# Reshaping a minibinder against MraZ

Our target was the bacterial transcriptional regulator MraZ.

Target sequence: MRFIGRFPHTIDDKGRLSIPARFRQTLKKRGQNILVLTDFDTCITAYPLDVWARFEERIQNQSNFEKDIRAFLRLFYSGATESPVDGQGRILVPPQHREKAGLNREVIIVGALNRIEIWDRERWEQFLTTSPVTFEDIATKLTQLGI

Starting binder: HMTPKEKKLDAKNNNIYVKGMTGLLKHFIKDKKVTKENKARARVLKELVKGAKNMKQAKALIVALIGLIYPQGIIESKKMLANGETPKVPLN

Folding the sequences together gives this model.
């Protein structure tokens, strides 16, 4: 079950964003209507709740995790927000997530296999023409490894 | 453009992320249920994580961590589709 494709959209002044019909169909087939939004600086990364919950389940069964892992998880989870897909097929992107990802009105919604990415349109176009070698190469290599 | 305070906080948070993700990957590599191929991927990711210098870099690697730590969910969906099966739909 995969998210694929690139869809131009707009986000309104309240932070509401329509999810592409194809991606809503994929979520419906999974029985999912909630996306977990992360607080990344480059774009917003959104996971179906079932992908997120399986990550939590695997972690919660490890009651003896070291202090370093627990500190990371506390910090990581504090930046996550659940956003339901409403009856009109829209999610709410909180202001802090929009600000951190630099979202203006025009956005690009990108399928990234197990997740959806929400990019500011200008940042996406810049990403396509100028890729930082260190982390764009890393992401490409990890995708090629099937991760 | 970050202020000196923001740079200090970024470095502190980057260190927390690097140590935590490295620890999770060490556990993943030792897990008997993880395939040989996914252990190899985890070793590559662990070295990349150790090289992260700021929160932007650390956060870019979290995507790979999530995808790697949940290979069973993604693998099961791919196997079911390849076999003409419908993936399980979670109930509540």
């Amino acid at each position: 079950m995969r998210f694929i494709g690139r869809f131009p959209h707009t986000i309104d002044d309240k932070g509401r964003l329509s999810i592409p019909a194809r991606f809503r169909q994929t979520l419906k087939k999974r029985g999912q209507n909630i996306l977990v939004l992360t607080d990344f600086d480059t774009c917003i990364t959104a996971y179906p709740l079932d992908v997120w919950a399986r990550f939590e389940e695997r972690i919660q069964n490890q009651s003896n995790f070291e202090k370093d892992i627990r500190a990371f998880l506390r910090l990581f989870y504090s930046g996550a927000t659940e956003s339901p897909v409403d009856g009109q097929g829209r999610i709410l992107v909180p202001p802090q997530h929009r600000e951190k990802a630099g979202l203006n009105r025009e956005v690009i919604i990108v399928g990234a296999l197990n997740r959806i990415e929400i990019w500011d349109r200008e940042r996406w176009e810049q990403f396509l023409t100028t890729s930082p070698v260190t982390f764009e190469d890393i992401a490409t290599k990890l995708t090629q490894l099937g991760i | 453009h970050m202020t000196p305070k923001e740079k200090k906080l970024d470095a502190k948070n980057n260190n927390i992320y690097v140590k935590g993700m490295t620890g999770l990957l060490k556990h993943f590599i030792k897990d008997k249920k993880v395939t040989k191929e996914n252990k190899a991927r985890a070793r590559v990711l662990k070295e990349l994580v150790k090289g992260a210098k700021n929160m932007k870099q650390a956060k870019a690697l979290i995507v790979a961590l999530i995808g790697l730590i949940y290979p069973q969910g993604i693998i099961e969906s791919k196997k079911m589709l390849a076999n003409g099966e419908t993936p399980k739909v979670p109930l509540n």

Every structure and every effect on binding here came from a predictive model, and none was measured at the bench.

## Round 1

We began in the binder's third helix with Gly67 to His. The glycine only grazed the target's Asn114. The swap was predicted to be strongly deleterious, and the binder could no longer be placed reliably. Perhaps there was too little room for a rigid ring. The starting design remained the current lead.

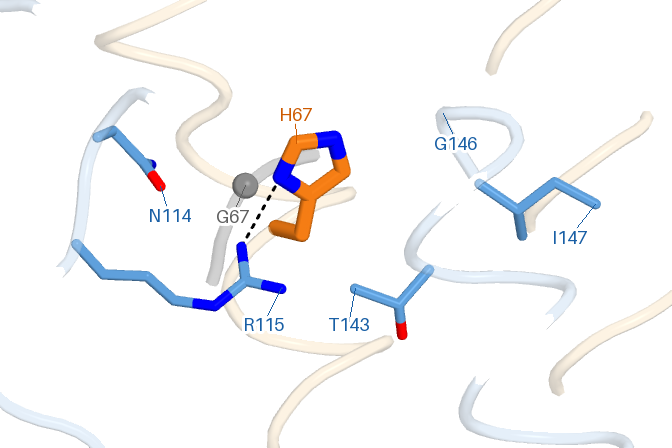
Gly67 to His, with the old residue in gray, the new one in orange, and target residues including Asn114 and Arg115 in blue. Throughout, dashed lines are the polar contacts of just the one model drawn; some don't hold up in repeat predictions, and the text doesn't count them.

## Round 2

Next came Tyr17 to Trp and Ile74 to Lys. The tyrosine, in the first helix, lay against the target's Phe72, Leu75 and Phe76, while the isoleucine, in the third, had no regular partner. Predicted affinity decreased.

In a shifted pose, the tryptophan met target Phe40 and Phe72, and the lysine reached target Met1. Binder Asn13 left target Leu75, and binder Lys59 lost its salt bridge to target Asp41. The rearrangement may have been costly, but either swap could have caused it.

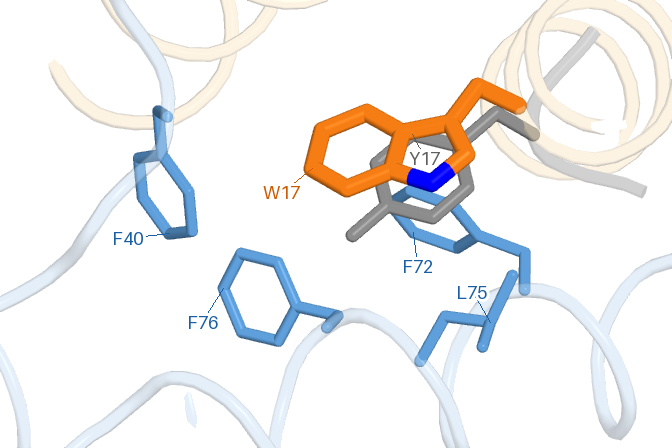
Tyr17 to Trp beside target Phe40, Phe72, Leu75 and Phe76.

## Round 3

Now consider Tyr70 to Asp, in the third helix, where the ring had rested on the target's Arg54. This was predicted to improve binding. The aspartate kept that contact and added a salt bridge, while the pose shifted and binder Leu24 left target Phe65. A negative charge probably suited the positive arginine better than a neutral ring did. This design became the current lead.

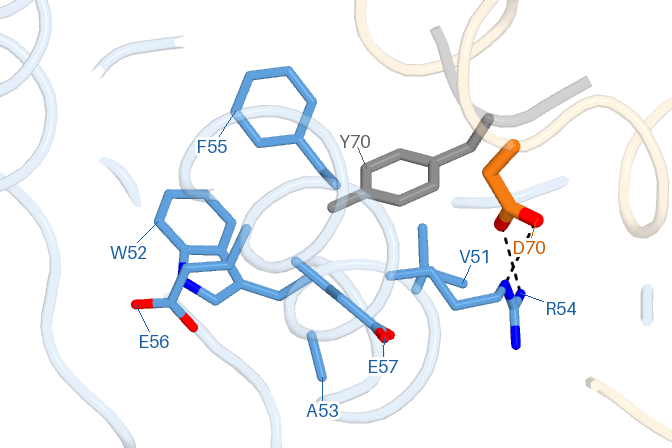
Tyr70 to Asp alongside target residues Val51 through Glu57.

## Round 4

This round paired Tyr17 to Leu with Val63 to Tyr. Tyr17 covered the target's Phe72, Leu75 and Phe76, and the third-helix valine sat against target Phe40 and Arg115. The result was a large predicted loss, with no dependable pose. The new tyrosine may have crowded its site, or the leucine may have underfilled the aromatic patch.

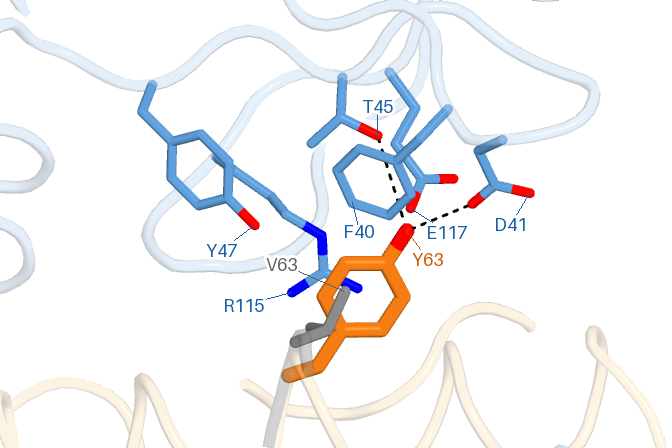
Val63 to Tyr among target residues including Phe40, Tyr47 and Arg115.

## Round 5

Then came Leu48 to Ile, in the second helix, and Lys59 to Met, in the third. The leucine touched target Lys141, while the binder's lysine lay on target Phe40 and formed a salt bridge with Asp41. The predicted effect was negative. Both replacements preserved the packing, but uncharged methionine could not keep the bridge. That was a plausible cost, though the isoleucine may have contributed.

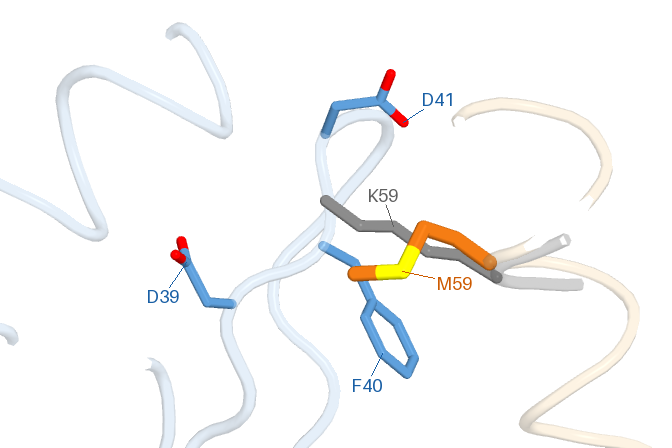
Lys59 to Met beside target Asp39, Phe40 and Asp41.

## Round 6

We returned to the glycine near the target's Asn114, with Gly67 to Lys. This was predicted to impair binding. The lysine reached target Ile147 and the binder moved, suggesting that accommodating a long side chain cost more than the new contact repaid.

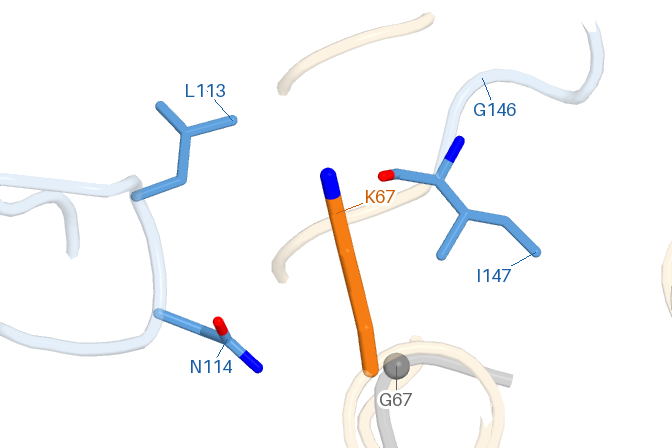
Gly67 to Lys with target Leu113, Asn114, Gly146 and Ile147.

## Round 7

Lys78 to Glu reversed a charge on the third helix, at a position with no lasting target contact. It was predicted to be neutral. The glutamate found no partner either, which probably explained the indifference, and the swap was left behind.

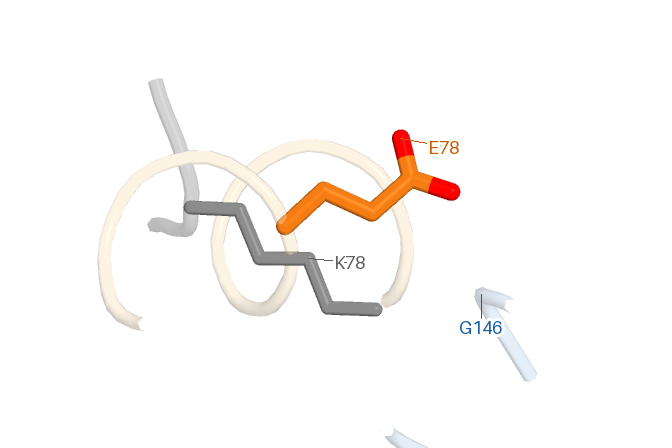
Lys78 to Glu near target Gly146, with the old binder overlaid on the new pose.

## Round 8

Here the third helix received Ile62 to Val and Gly67 to Ser. The isoleucine nestled among the target's Phe40, Phe72 and Phe76, and the glycine brushed Asn114. Predicted affinity increased, and both swaps entered the current lead.

The valine kept the same aromatic partners, and the serine lightly touched target Asn114, Arg115 and Ile147. The pose shifted, bringing binder Met80 onto target Arg2. Serine may have fitted where histidine and lysine were too large, but neither swap could be credited alone.

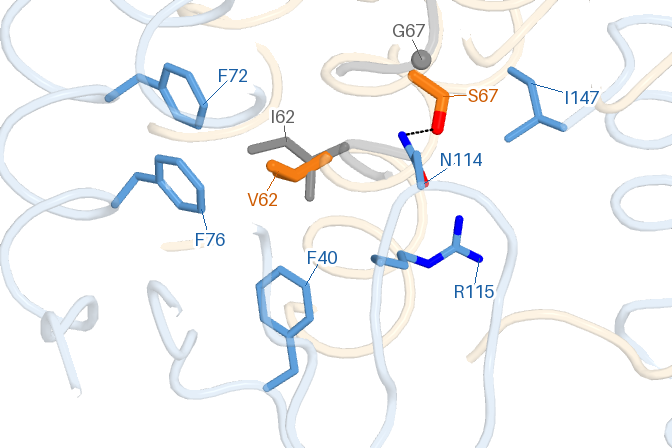
Ile62 to Val and Gly67 to Ser with target Phe40, Phe72, Phe76, Asn114, Arg115 and Ile147.

## Round 9

The next pair was Ile66 to Arg and Lys88 to Arg. The third-helix isoleucine pressed against target Tyr47 and Phe55, while the lysine, in a loop, had no settled partner. Predicted affinity decreased sharply.

Arg66 formed a salt bridge to target Asp41 and a hydrogen bond to Tyr47, but gave up Phe55 and approached the target's positive Arg115. Arg88 merely skimmed the target. The pose moved, and binder Leu24, His27 and Arg41 lost contacts. New polar bonds probably could not compensate for putting a charge into a hydrophobic site.

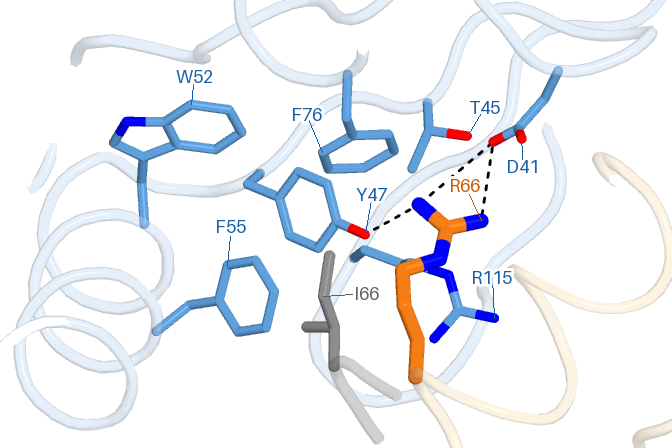
Ile66 to Arg among target residues including Asp41, Tyr47, Phe55 and Arg115.

## Round 10

Arg41 to Leu came with Leu65 to His. The second-helix arginine lay against target Leu145 and hydrogen-bonded to its backbone, and the third-helix leucine touched target Phe55. Together they were predicted to impair binding severely, leaving no reliable pose to inspect. Burying a polar histidine beside Phe55 was one possible cause, although this round could not separate the swaps.

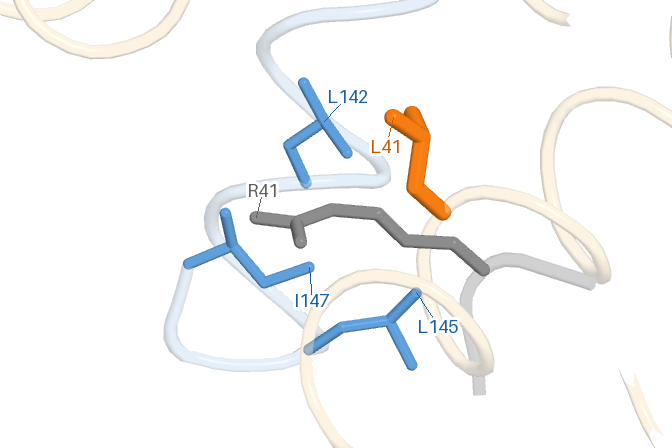
Arg41 to Leu near target Leu142, Leu145 and Ile147.

## Round 11

Back in the first helix, Lys19 to Ile replaced a residue resting on the target's Asp68. The predicted effect was neutral. Isoleucine made the same contact, suggesting that the lysine's charge had contributed little. The current lead stayed as it was.

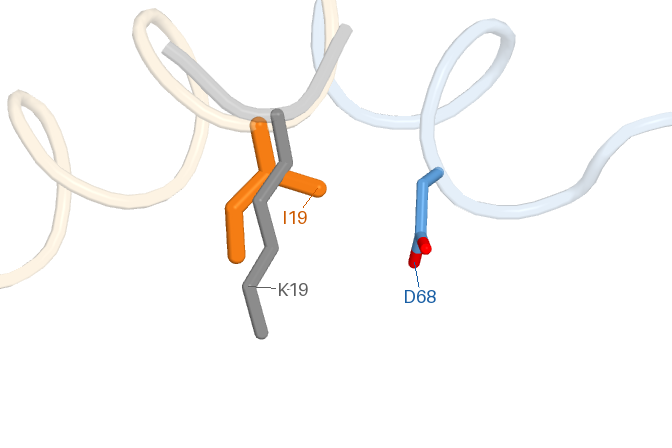
Lys19 to Ile beside target Asp68.

## Round 12

Now take Asn13 to Gln with Pro71 to Val. The first-helix asparagine touched target Leu75, and the third-helix proline had no consistent contact. This brought a predicted gain, and both swaps were carried forward.

The glutamine stayed on Leu75 and the valine found no partner, but the pose changed. Binder Asp70 gained a hydrogen bond to target Asn114, Ile74 met target Arg54, and Glu76 formed a salt bridge with target Arg58. Links from binder Lys59 to target Asp39 and from Met80 to target Arg2 disappeared. Proline tends to distort helices, so replacing it may have let this one settle differently, though the glutamine could also have mattered.

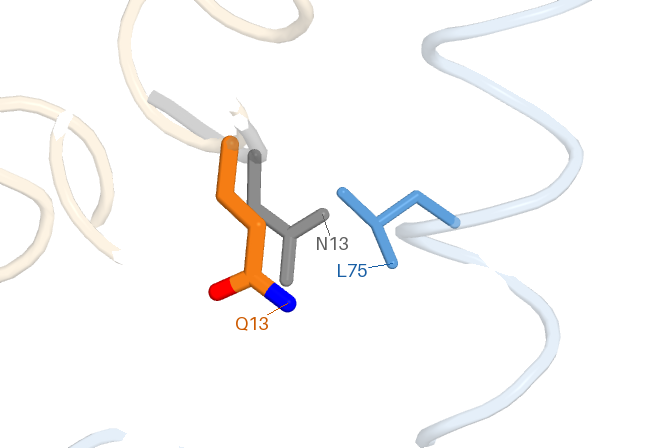
Asn13 to Gln beside target Leu75.

## Round 13

Phe28 to Ala was combined with Arg41 to Ile. The first-helix phenylalanine leaned on target Arg58, while binder Arg41 touched target Ile147 and hydrogen-bonded to the backbone of Leu145. Predicted affinity was essentially unchanged, and the current lead held.

Neither replacement kept a steady contact, but hydrogen bonds appeared from binder His27 to target Gln62 and from the binder's Pro90 backbone to target Arg54, perhaps compensating. Arg41 thus looked dispensable, which cast more suspicion on the histidine in round 10.

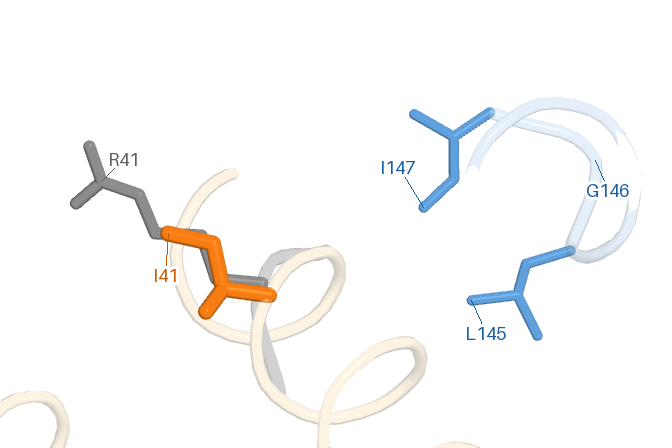
Arg41 to Ile near target Leu145, Gly146 and Ile147.

## Round 14

Next were Ile16 to Gly and Leu45 to Ala. The first-helix isoleucine sat against target Ala71, Phe72 and Leu75, and the second-helix leucine grazed target Leu142 and Leu145. The predicted loss was large.

The glycine scarcely reached Phe72, and the alanine had no stable contact. Binder Gln13 and His27 lost contacts too, although Leu24 and Leu48 gained some. The glycine was the likelier cause, since it removed a hydrophobic side chain and could have loosened the helix.

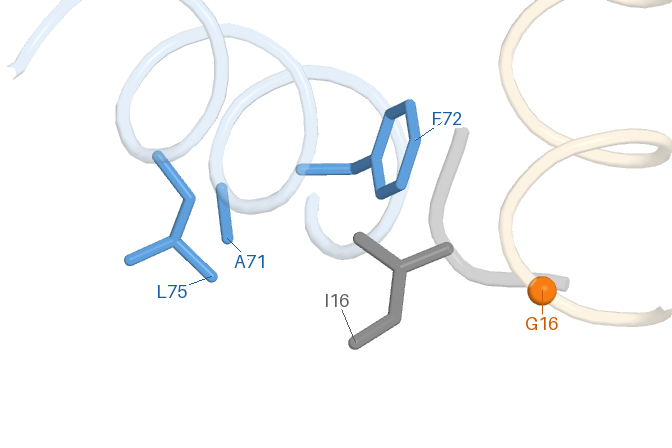
Ile16 to Gly with target Ala71, Phe72 and Leu75.

## Round 15

His27 to Gln arrived with Ala60 to Val. The first-helix histidine touched target Gln62 and hydrogen-bonded to Glu66, while the third-helix alanine just reached target Leu142. The pair was predicted to be neutral and was not kept.

The glutamine retained Gln62 and bonded instead to the backbone of target Ser63, and the valine met target Phe40 and Phe135. The contacts gained and lost may simply have balanced.

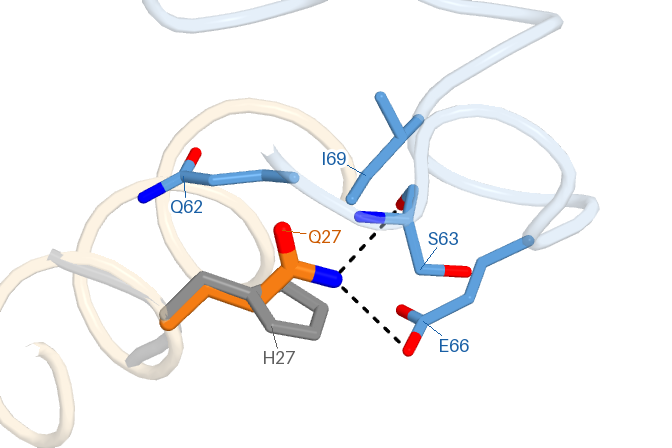
His27 to Gln with target Gln62, Ser63, Glu66 and Ile69.

## Round 16

Tyr17 to Trp reappeared, now with Met80 to Ala. The tyrosine still lay on target Phe72, Leu75 and Phe76, and the third-helix methionine no longer had a regular partner. There was no clear predicted gain or loss, so the current lead stood.

The tryptophan touched target Phe40, Phe72 and Phe76, and the alanine remained unengaged. Binder Gln13 left target Leu75 and Lys59 lost its bridge to target Asp41, perhaps offset by binder Lys56 meeting target Phe135 and Lys88 pairing with target Glu57. The loss in round 2 may therefore have reflected Ile74 to Lys or the earlier background.

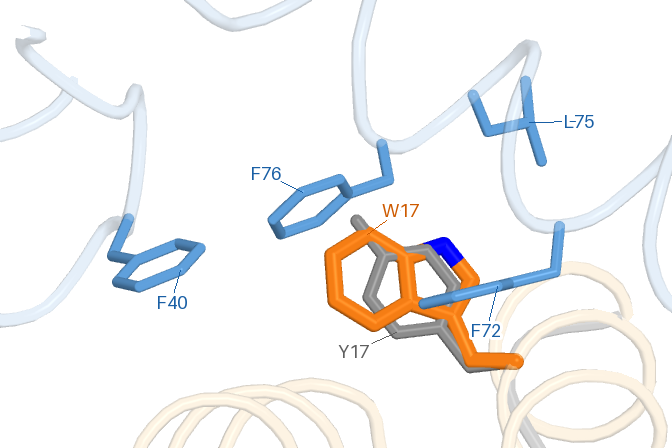
Tyr17 to Trp among target Phe40, Phe72, Leu75 and Phe76.

## Round 17

This round joined Leu45 to Ile with Ser77 to Asn. The leucine skimmed target Leu142 and Leu145, and the third-helix serine had no persistent contact. The predicted effect was neutral. The isoleucine settled against Leu145 and the asparagine brushed target Arg54, apparently too little to matter, and neither was retained.

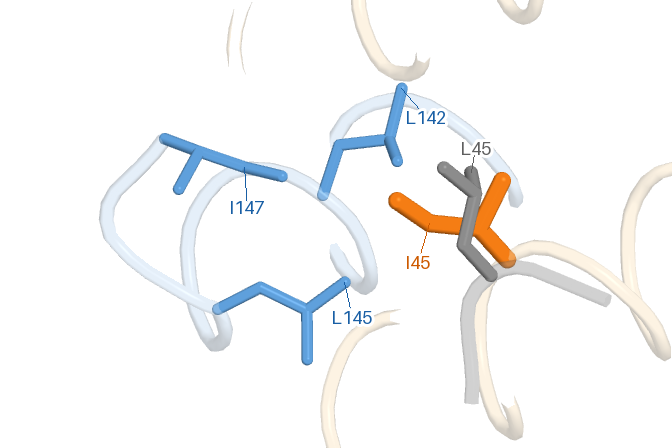
Leu45 to Ile near target Leu142, Leu145 and Ile147.

## What the predictions favored

The best design was the one from round 12, a large predicted gain over the start. It carried Asn13 to Gln, Ile62 to Val, Gly67 to Ser, Tyr70 to Asp and Pro71 to Val.

Final binder: HMTPKEKKLDAKQNNIYVKGMTGLLKHFIKDKKVTKENKARARVLKELVKGAKNMKQAKALVVALISLIDVQGIIESKKMLANGETPKVPLN

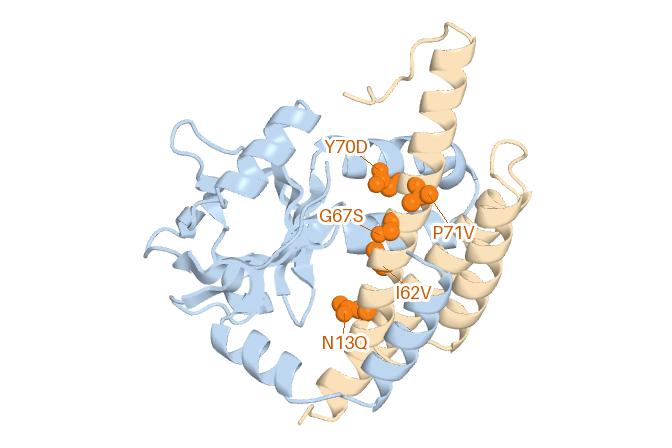
The final complex, with the target in pale blue, the binder in pale orange, and side chains that differ from the start as orange spheres.

So what did MraZ want? The predictions favored a hydrophobic core across two binder helices. In the confidently modelled final complex, binder Ile16, Tyr17, Met21, Leu24 and Val62 gathered around target Phe72 and its neighbors. Val63 covered target Phe40, and Leu65, Ile66 and Ile69 met target Phe55. Medium-sized nonpolar side chains suited most of these positions, with an aromatic ring at 17 and a small residue nearby at 67.

Around that core, the predictions favored complementary charges. Binder Asp70 facing target Arg54 was the only gain traced to a single swap. Binder Asp31 and Glu76 paired with target Arg58, and binder Lys59 with target Asp41, though that bridge seemed replaceable by other contacts. Glutamine at 13 and valine at 71 were favored as a pair, while binder positions 19 and 78 tolerated changes of charge.

The predictions argued against large side chains at binder position 67. With less certainty, because those swaps came in pairs, they also argued against a bulky ring at 63, polar or charged residues at 65 and 66, and glycine at 16.